# Mutating an antibody against protein C10

The target is protein C10 from Leptopilina, possibly a single domain of it. The site is a mostly helical surface where methionines, leucines and phenylalanines lie among charged and polar side chains.

Target sequence: MTTFSCTPESAKAILTDVLAALNAPENIQKMSVAKENSGNEMLKMMQFVFPIVTQIQMEVLRKYGFPEGREGTVQFAQLIRTLEREDSEILRLHNQVRQHFLPHIPVDTSAEASL

Starting antibody variable domains: VH: EVQLQESGPSLVKPSQTLSLTCSVTGDSILSGAWSWIRKFPGNKLEYMGYIAVFGITGYHPSLKSRISITRDTSKNQHYLQLSSVTTEDTATYYCANGLFEYWGEGTLVTVSA VL: DIVLTQSPATLSVTPGDSVSLSCRASQSIGTDLHWYQQKSHESPRLLIKYATTLESGIPSRFSGSGSGTDFTLSINSVETEDFGMYFCQQDDKSPLTFGGGTKLEIK

Predicted complex (target, then binder):
Amino acid sequence: MTTFSCTPESAKAILTDVLAALNAPENIQKMSVAKENSGNEMLKMMQFVFPIVTQIQMEVLRKYGFPEGREGTVQFAQLIRTLEREDSEILRLHNQVRQHFLPHIPVDTSAEASL
Amino acid sequence: EVQLQESGPSLVKPSQTLSLTCSVTGDSILSGAWSWIRKFPGNKLEYMGYIAVFGITGYHPSLKSRISITRDTSKNQHYLQLSSVTTEDTATYYCANGLFEYWGEGTLVTVSA
Amino acid sequence: DIVLTQSPATLSVTPGDSVSLSCRASQSIGTDLHWYQQKSHESPRLLIKYATTLESGIPSRFSGSGSGTDFTLSINSVETEDFGMYFCQQDDKSPLTFGGGTKLEIK
Repeated sequence: MTTFSCTPESAKAILTDVLAALNAPENIQKMSVAKENSGNEMLKMMQFVFPIVTQIQMEVLRKYGFPEGREGTVQFAQLIRTLEREDSEILRLHNQVRQHFLPHIPVDTSAEASL
Repeated sequence: EVQLQESGPSLVKPSQTLSLTCSVTGDSILSGAWSWIRKFPGNKLEYMGYIAVFGITGYHPSLKSRISITRDTSKNQHYLQLSSVTTEDTATYYCANGLFEYWGEGTLVTVSA
Repeated sequence: DIVLTQSPATLSVTPGDSVSLSCRASQSIGTDLHWYQQKSHESPRLLIKYATTLESGIPSRFSGSGSGTDFTLSINSVETEDFGMYFCQQDDKSPLTFGGGTKLEIK
């Protein structure tokens, strides 16, 4: 199936499936080890955690007809950035996915990101 | 193949703001971290900082009062701004990806009265 | 900040010689030490990552060793294309820092 509808409902379904996969016990374990190796450093997170999270996401995206690998990941990121500007539930779900990519956030630095 | 290219003025006066652009082709800047590095006369390299996923930045402590790294994902570009420059900021400025696998060609910026 | 001290500052050799370049860290950085080559008028090129791992496409005459505070880049039988600057860089602790470089030049 080469055609995927880019409706807000489809985006919510994909994000929900991604979240379910990221929160599966075996995946939580993999990410926990990688996060410990990263030492709460963003560039280390990019090296150790992001490949794991990205792989899990790609496995989910394949079910929805996204291209394999980097191309599909980029297409998904572009789609969600566009849709979340106009749909608060998509933004909410995407923020939960983002938490798996981020180091532990100290209380006094959380305001630096701009939406 | 990922390619990076710096652009901007080659001469800046003291106390002004140095502004450089890094244009990225062959990959989306949404999916990685993107760094600025400079090389001073005498071949000394300094890591300046990065912009990463979700717009998260990190800066060298000695620069954090003067540096800003931003991005425009629609143009696939990221930017360096360094305020209040002095002649000590004269250097060749490079952009690179966060794993330093890909580097731009570098651009010499001279700070001179 | 972690200071990386490279020695010697300049190394003059004849093609065919084998050489070793030193990088010493001011405190332990495990194996989080990387080596770059920069030829005149070029950008830095990653040679070795994590002290010992040769980057894809780099000739096998290059090798790295060491851990903790004492690291070595070795070039077996230097070729004319190898002359230039060599830098070490650590990413164990913020901020990321570079060594002062070793210039490899023709005798």

Every structure and every conclusion about binding here comes from computational prediction, not measurement. Numbering runs sequentially along each chain. Antibody residues are labelled heavy or light, and unlabelled residues belong to the target. Each variant is built on and compared with the template, the best design so far.

## Heavy phenylalanine 54 to serine, heavy leucine 99 to proline, light aspartate 92 to tyrosine

Heavy Phe54, in CDR-H2, rests against Arg98, Phe101 and Leu102. Heavy Leu99 meets Gln47, and light Asp92 grazes Lys44.

Predicted binding is reduced, and no reliable pose emerges. Serine cannot cover the surface an aromatic ring does, a plausible cost, though proline may also distort CDR-H3.

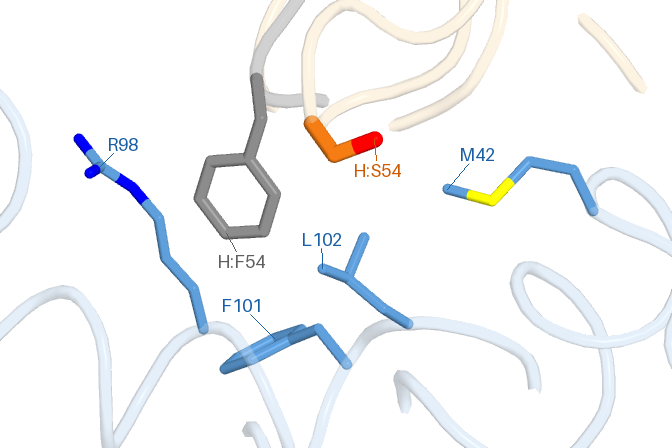
Heavy phenylalanine 54 to serine, overlaid on the template's pose near Arg98, Phe101 and Leu102, with the old side chain gray, the new orange and target residues blue. Each close-up shows one of several predicted models, with close polar atoms joined by dashes; a bond that most other predictions lack is treated as absent in the text.

## Heavy serine 28 to valine, leucine 30 to valine and alanine 33 to glutamate

In CDR-H1, heavy Ser28 touches Val74, heavy Leu30 touches Arg81, and heavy Ala33 touches Met46.

This variant has reduced predicted binding and cannot be placed confidently. Glutamate may bring an uncompensated charge against the nonpolar Met46, while valine shortens the reach toward Arg81.

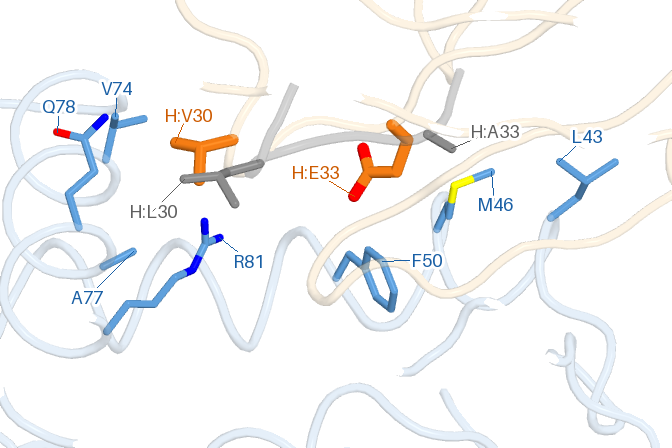
Heavy leucine 30 to valine and alanine 33 to glutamate, with Met46, Val74 and Arg81.

## Heavy glycine 32 to tyrosine, light serine 94 to threonine

Heavy Gly32 only brushes Met46. Light Ser94, in CDR-L3, hydrogen-bonds to Glu41.

The pair reduces predicted binding and leaves the pose uncertain. Threonine keeps a hydroxyl, so the likelier problem is a bulky ring where there was no side chain.

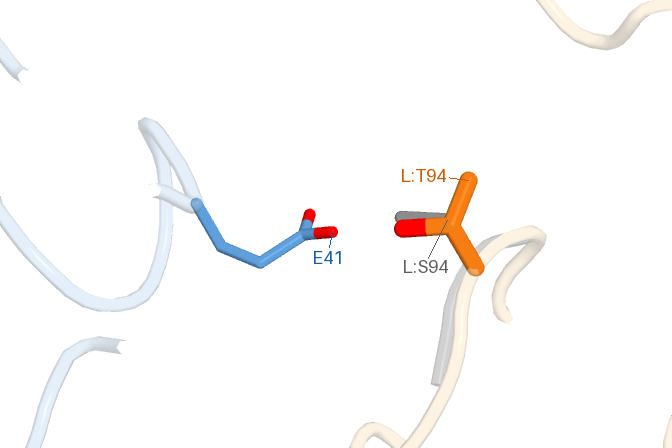
Light serine 94 to threonine, overlaid on the template's pose beside Glu41.

## Heavy phenylalanine 54 to tryptophan, heavy isoleucine 56 to methionine, light serine 94 to lysine

Heavy Phe54 lies against Arg98, Phe101 and Leu102, the last shared with heavy Ile56. Light Ser94 bonds to Glu41.

Predicted binding is reduced, with no dependable pose. Lysine could in principle pair with Glu41, but all three replacements are larger or longer and may not fit.

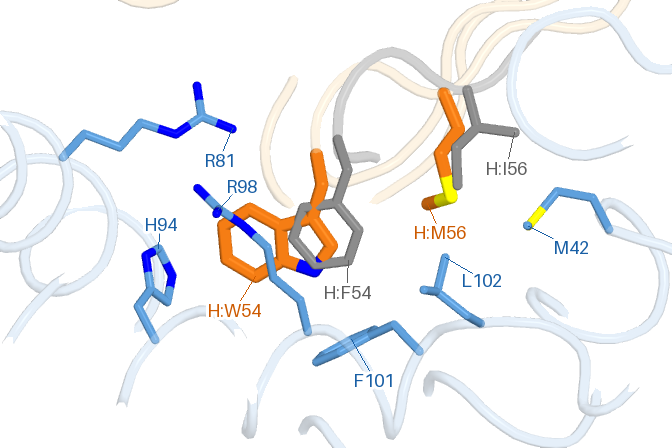
Heavy phenylalanine 54 to tryptophan and isoleucine 56 to methionine, with Met42, Arg98, Phe101 and Leu102.

## Heavy tyrosine 50 to phenylalanine, light aspartate 91 to glutamate, light aspartate 92 to serine

Heavy Tyr50 covers Met42 and Leu43. Light Asp91 hydrogen-bonds to Gln47 and has a backbone hydrogen bond with Lys44, which light Asp92 just reaches.

Here predicted binding is reduced and the placement is unclear. Even conservative changes can disturb polar geometry, and removing an acid near Lys44 may contribute.

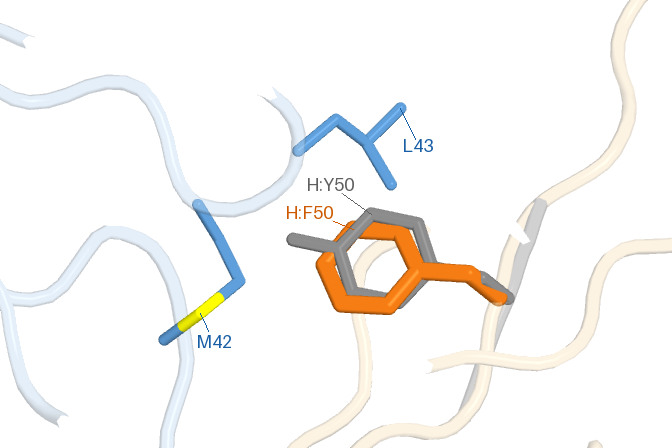
Heavy tyrosine 50 to phenylalanine, beside Met42 and Leu43.

## Heavy tyrosine 50 to histidine, light tyrosine 50 to glutamine

Heavy Tyr50 sits on Met42 and Leu43, while light Tyr50, in CDR-L2, hydrogen-bonds to Gln47.

Replacing both reduces predicted binding, and no convincing pose is found. The smaller, more polar histidine probably suits that greasy patch less well, and glutamine may not reproduce the bond to Gln47.

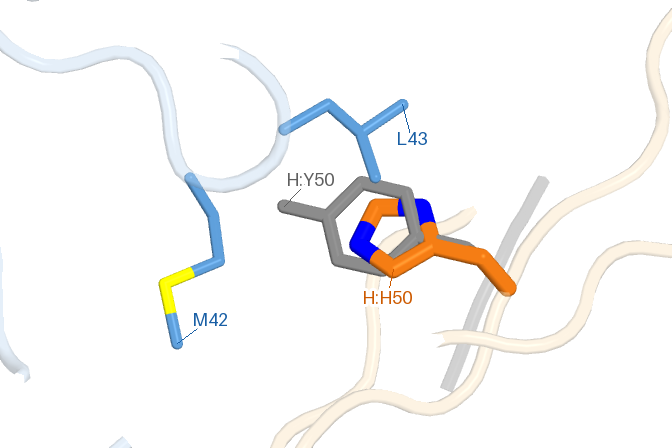
Heavy tyrosine 50 to histidine, beside Met42 and Leu43.

## Heavy serine 31 to leucine, glycine 55 to asparagine and leucine 99 to serine

Heavy Ser31 makes glancing contact with Met46, Arg70 and Val74. Heavy Gly55 has no stable target contact, and heavy Leu99 leans on Gln47.

Predicted binding is greatly improved, and this variant becomes the template. Heavy Leu31 now nestles against Phe50, Arg70, Thr73 and Val74, while heavy Asn55 and Ser99 make no lasting contact. Light Asp91 gains close contact with Lys44, and heavy Asp27 stops lying against Arg70. Leucine filling a largely nonpolar patch is the most visible explanation, although no variant separates the three mutations.

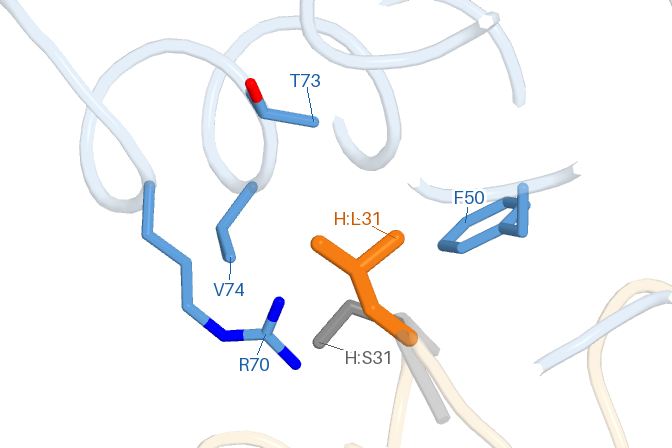
Heavy serine 31 to leucine, among Phe50, Arg70, Thr73 and Val74.

## Heavy tyrosine 50 to histidine, light aspartate 91 to threonine, light aspartate 92 to glutamate

Heavy Tyr50 still covers Met42 and Leu43. Light Asp91 holds Lys44 through a salt bridge and a backbone hydrogen bond, with light Asp92 at the fringe.

Predicted binding is sharply reduced, without a trustworthy pose. Threonine cannot form the salt bridge, and histidine again may cover the hydrophobic patch poorly.

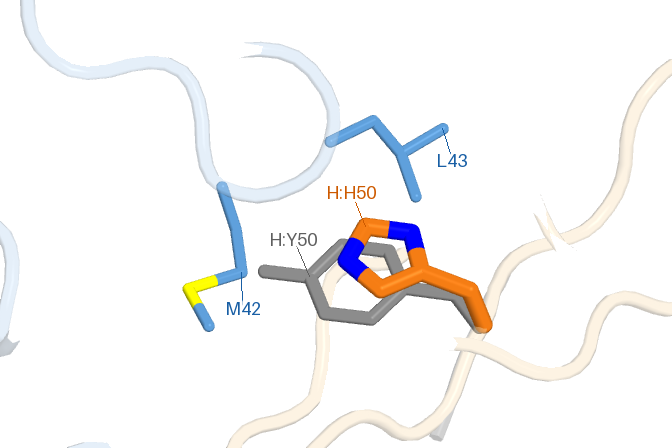
Heavy tyrosine 50 to histidine, with Met42 and Leu43.

## Heavy threonine 57 to phenylalanine, heavy tyrosine 59 to glutamine, light aspartate 32 to tryptophan

Heavy Thr57 has a backbone hydrogen bond with Ser110, and heavy Tyr59 has no regular target partner. Light Asp32, in CDR-L1, forms a salt bridge with Lys44.

The result is strongly reduced predicted binding and an unresolved pose. Trading the lysine's acidic partner for a large neutral ring is a likely contributor.

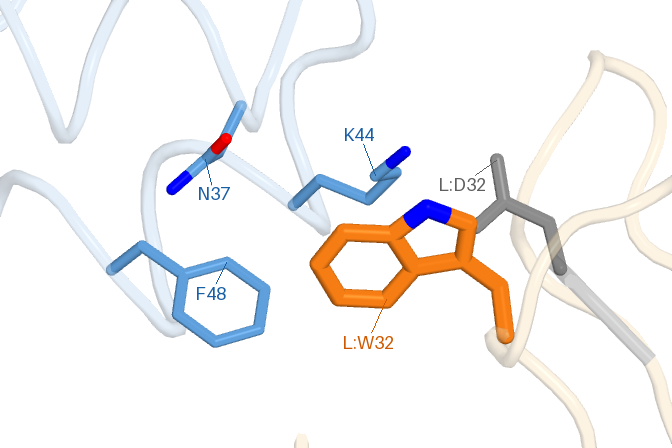
Light aspartate 32 to tryptophan, near Asn37, Lys44 and Phe48.

## Heavy glycine 32 to serine and phenylalanine 100 to leucine

Heavy Gly32 skims Met46 and Phe50. Heavy Phe100, in CDR-H3, has no consistent contact with the target.

Predicted binding is improved, so both mutations enter the template. Heavy Ser32 hydrogen-bonds to Arg70, and heavy Asp27 settles against that arginine again as heavy Leu31 lets go of it. A small hydroxyl side chain may fit where tyrosine's ring seemed not to. Heavy Leu100 also lacks a stable contact, so the contacts cannot explain any share it has.

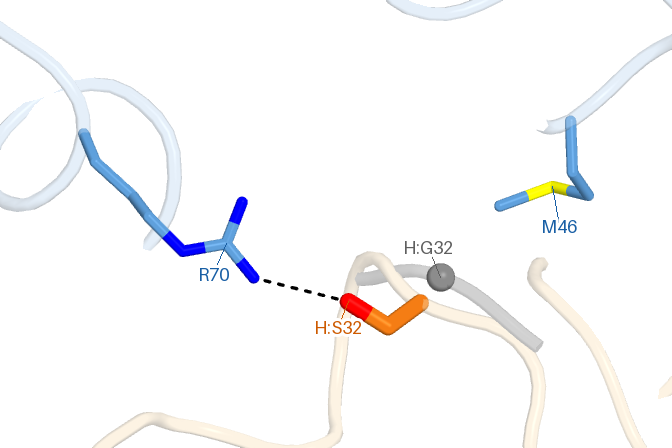
Heavy glycine 32 to serine, with Met46 and Arg70.

## Heavy serine 28 to tyrosine and serine 32 to arginine

Heavy Ser28 touches Val74, and heavy Ser32 hydrogen-bonds to Arg70.

For this variant, predicted binding is reduced. Heavy Tyr28 keeps the Val74 contact, both it and heavy Leu30 gain backbone hydrogen bonds with Arg70, and heavy Ala33 meets Met46. However, heavy Arg32 presses a positive charge against Arg70. That repulsion, together with the lost serine bond, probably outweighs the additions.

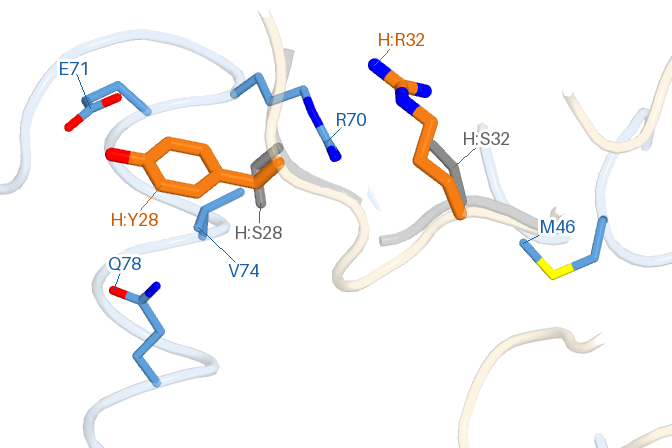
Heavy serine 28 to tyrosine and serine 32 to arginine, near Met46, Arg70 and Val74.

## Heavy leucine 31 to phenylalanine, tyrosine 50 to leucine and isoleucine 56 to leucine

Heavy Leu31 fits among Phe50, Thr73, Val74 and Ala77. Heavy Tyr50 contacts Met42 and Leu43, and heavy Ile56 spans Met42 and Leu102.

Predicted binding is greatly reduced, and the antibody has no well-defined placement. All three replacements are hydrophobic, which suggests that shape matters as well as greasiness.

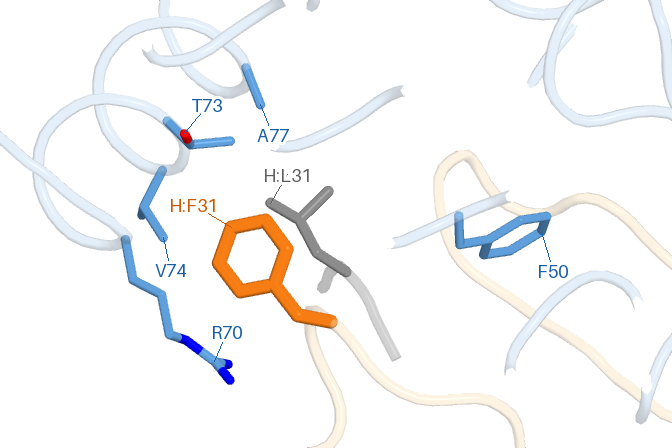
Heavy leucine 31 to phenylalanine, among Phe50, Thr73, Val74 and Ala77.

## Heavy leucine 30 to aspartate, phenylalanine 54 to leucine and glycine 98 to asparagine

Heavy Leu30 lies along Ala77, Gln78 and Arg81. Heavy Phe54 meets His94, Arg98 and Phe101, and heavy Gly98 grazes Leu43.

These mutations leave predicted binding much reduced and the pose in doubt. Aspartate might pair with Arg81 but gives up nonpolar surface, leucine lacks the flat ring, and asparagine may crowd CDR-H3.

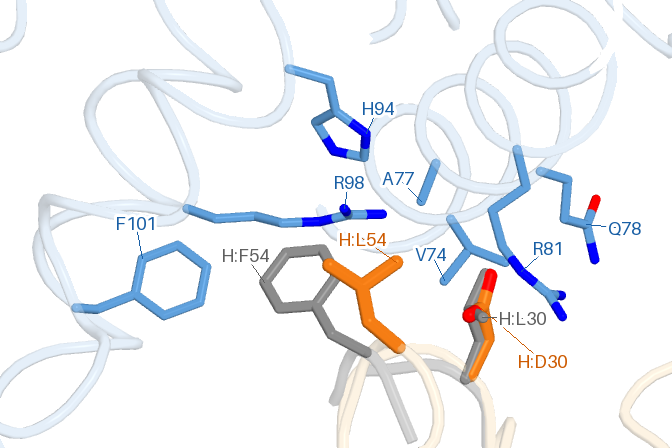
Heavy phenylalanine 54 to leucine and leucine 30 to aspartate, overlaid on the template's pose near Ala77, Arg81, Arg98 and Phe101.

## Heavy serine 32 to arginine, heavy phenylalanine 54 to proline, light leucine 96 to aspartate

Heavy Ser32 bonds to Arg70, heavy Phe54 rests on His94, Arg98 and Phe101, and light Leu96 touches Leu43.

Predicted binding is strongly reduced, and the antibody adopts a different pose. Heavy Arg32 now lies against the target's Ser32 and like-charged Lys35, with a backbone hydrogen bond to Glu36. Heavy Pro54 has no stable contact, and light Asp96 merely brushes Gln29. Losing hydrophobic anchors while adding charge near Arg70 probably disfavors the original site.

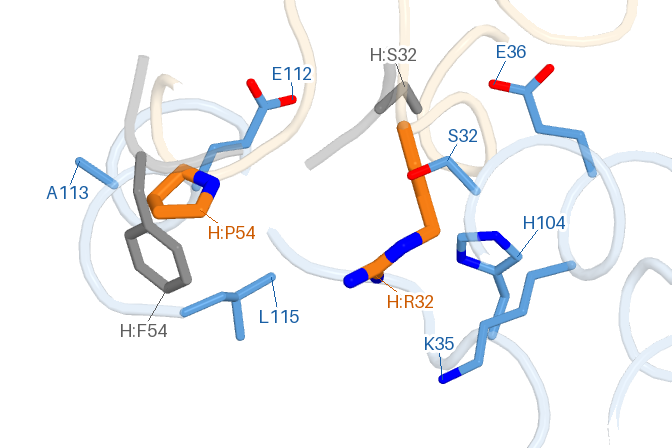
Heavy serine 32 to arginine and phenylalanine 54 to proline, with the template overlaid on the variant's pose, near target Ser32, Lys35 and Glu36.

## Heavy aspartate 27 to asparagine and leucine 31 to proline

Heavy Asp27 forms a salt bridge with Arg70, and heavy Leu31 contacts Phe50, Thr73, Val74 and Ala77.

Predicted binding is sharply reduced, with no credible pose. Asparagine removes the charge, while proline offers less reach and may bend CDR-H1. Either could be responsible.

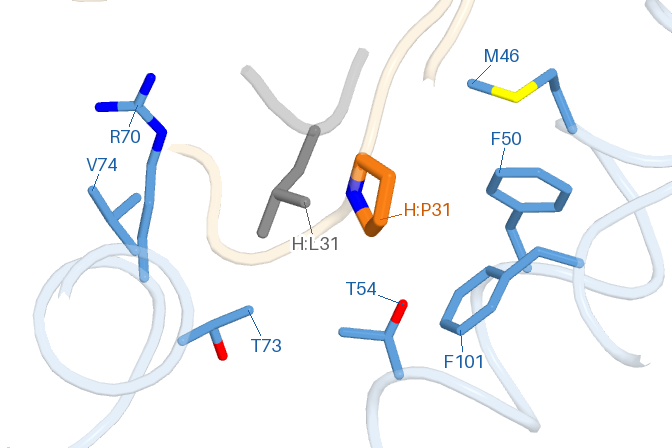
Heavy aspartate 27 to asparagine's companion mutation, heavy leucine 31 to proline, near Phe50, Arg70, Thr73 and Val74.

## The final design and what the target wants

The best design carries five heavy-chain mutations: serine 31 to leucine, glycine 32 to serine, glycine 55 to asparagine, leucine 99 to serine and phenylalanine 100 to leucine. Its predicted binding is greatly improved over the start, and its modelled interface is moderately confident.

Final sequences: VH: EVQLQESGPSLVKPSQTLSLTCSVTGDSILLSAWSWIRKFPGNKLEYMGYIAVFNITGYHPSLKSRISITRDTSKNQHYLQLSSVTTEDTATYYCANGSLEYWGEGTLVTVSA VL: DIVLTQSPATLSVTPGDSVSLSCRASQSIGTDLHWYQQKSHESPRLLIKYATTLESGIPSRFSGSGSGTDFTLSINSVETEDFGMYFCQQDDKSPLTFGGGTKLEIK

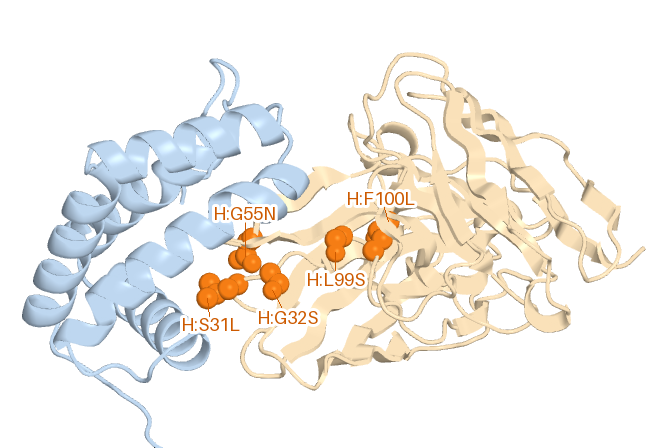
The whole final complex, with the target pale blue, the antibody pale orange and the mutated side chains as orange spheres.

Because mutations always came in groups, preferences at single positions are inferences. The predictions favor well-fitted hydrophobic side chains: heavy Leu31 against Phe50 and Val74, heavy Leu30 along Ala77 and Arg81, heavy Phe54 beside Arg98 and Phe101, and heavy Tyr50, heavy Ile56 and light Leu96 around Met42 and Leu43.

They also favor complementary polar partners. Arg70 takes the acidic heavy Asp27 and the small hydroxyl of heavy Ser32. Lys44 takes light Asp32 and Asp91, while light Tyr50 and Ser94 hydrogen-bond to Gln47 and Glu41.

The predictions argue against positive charge beside Arg70, bulk at heavy position 32, removing those acids, and reshaping or charging the hydrophobic anchors.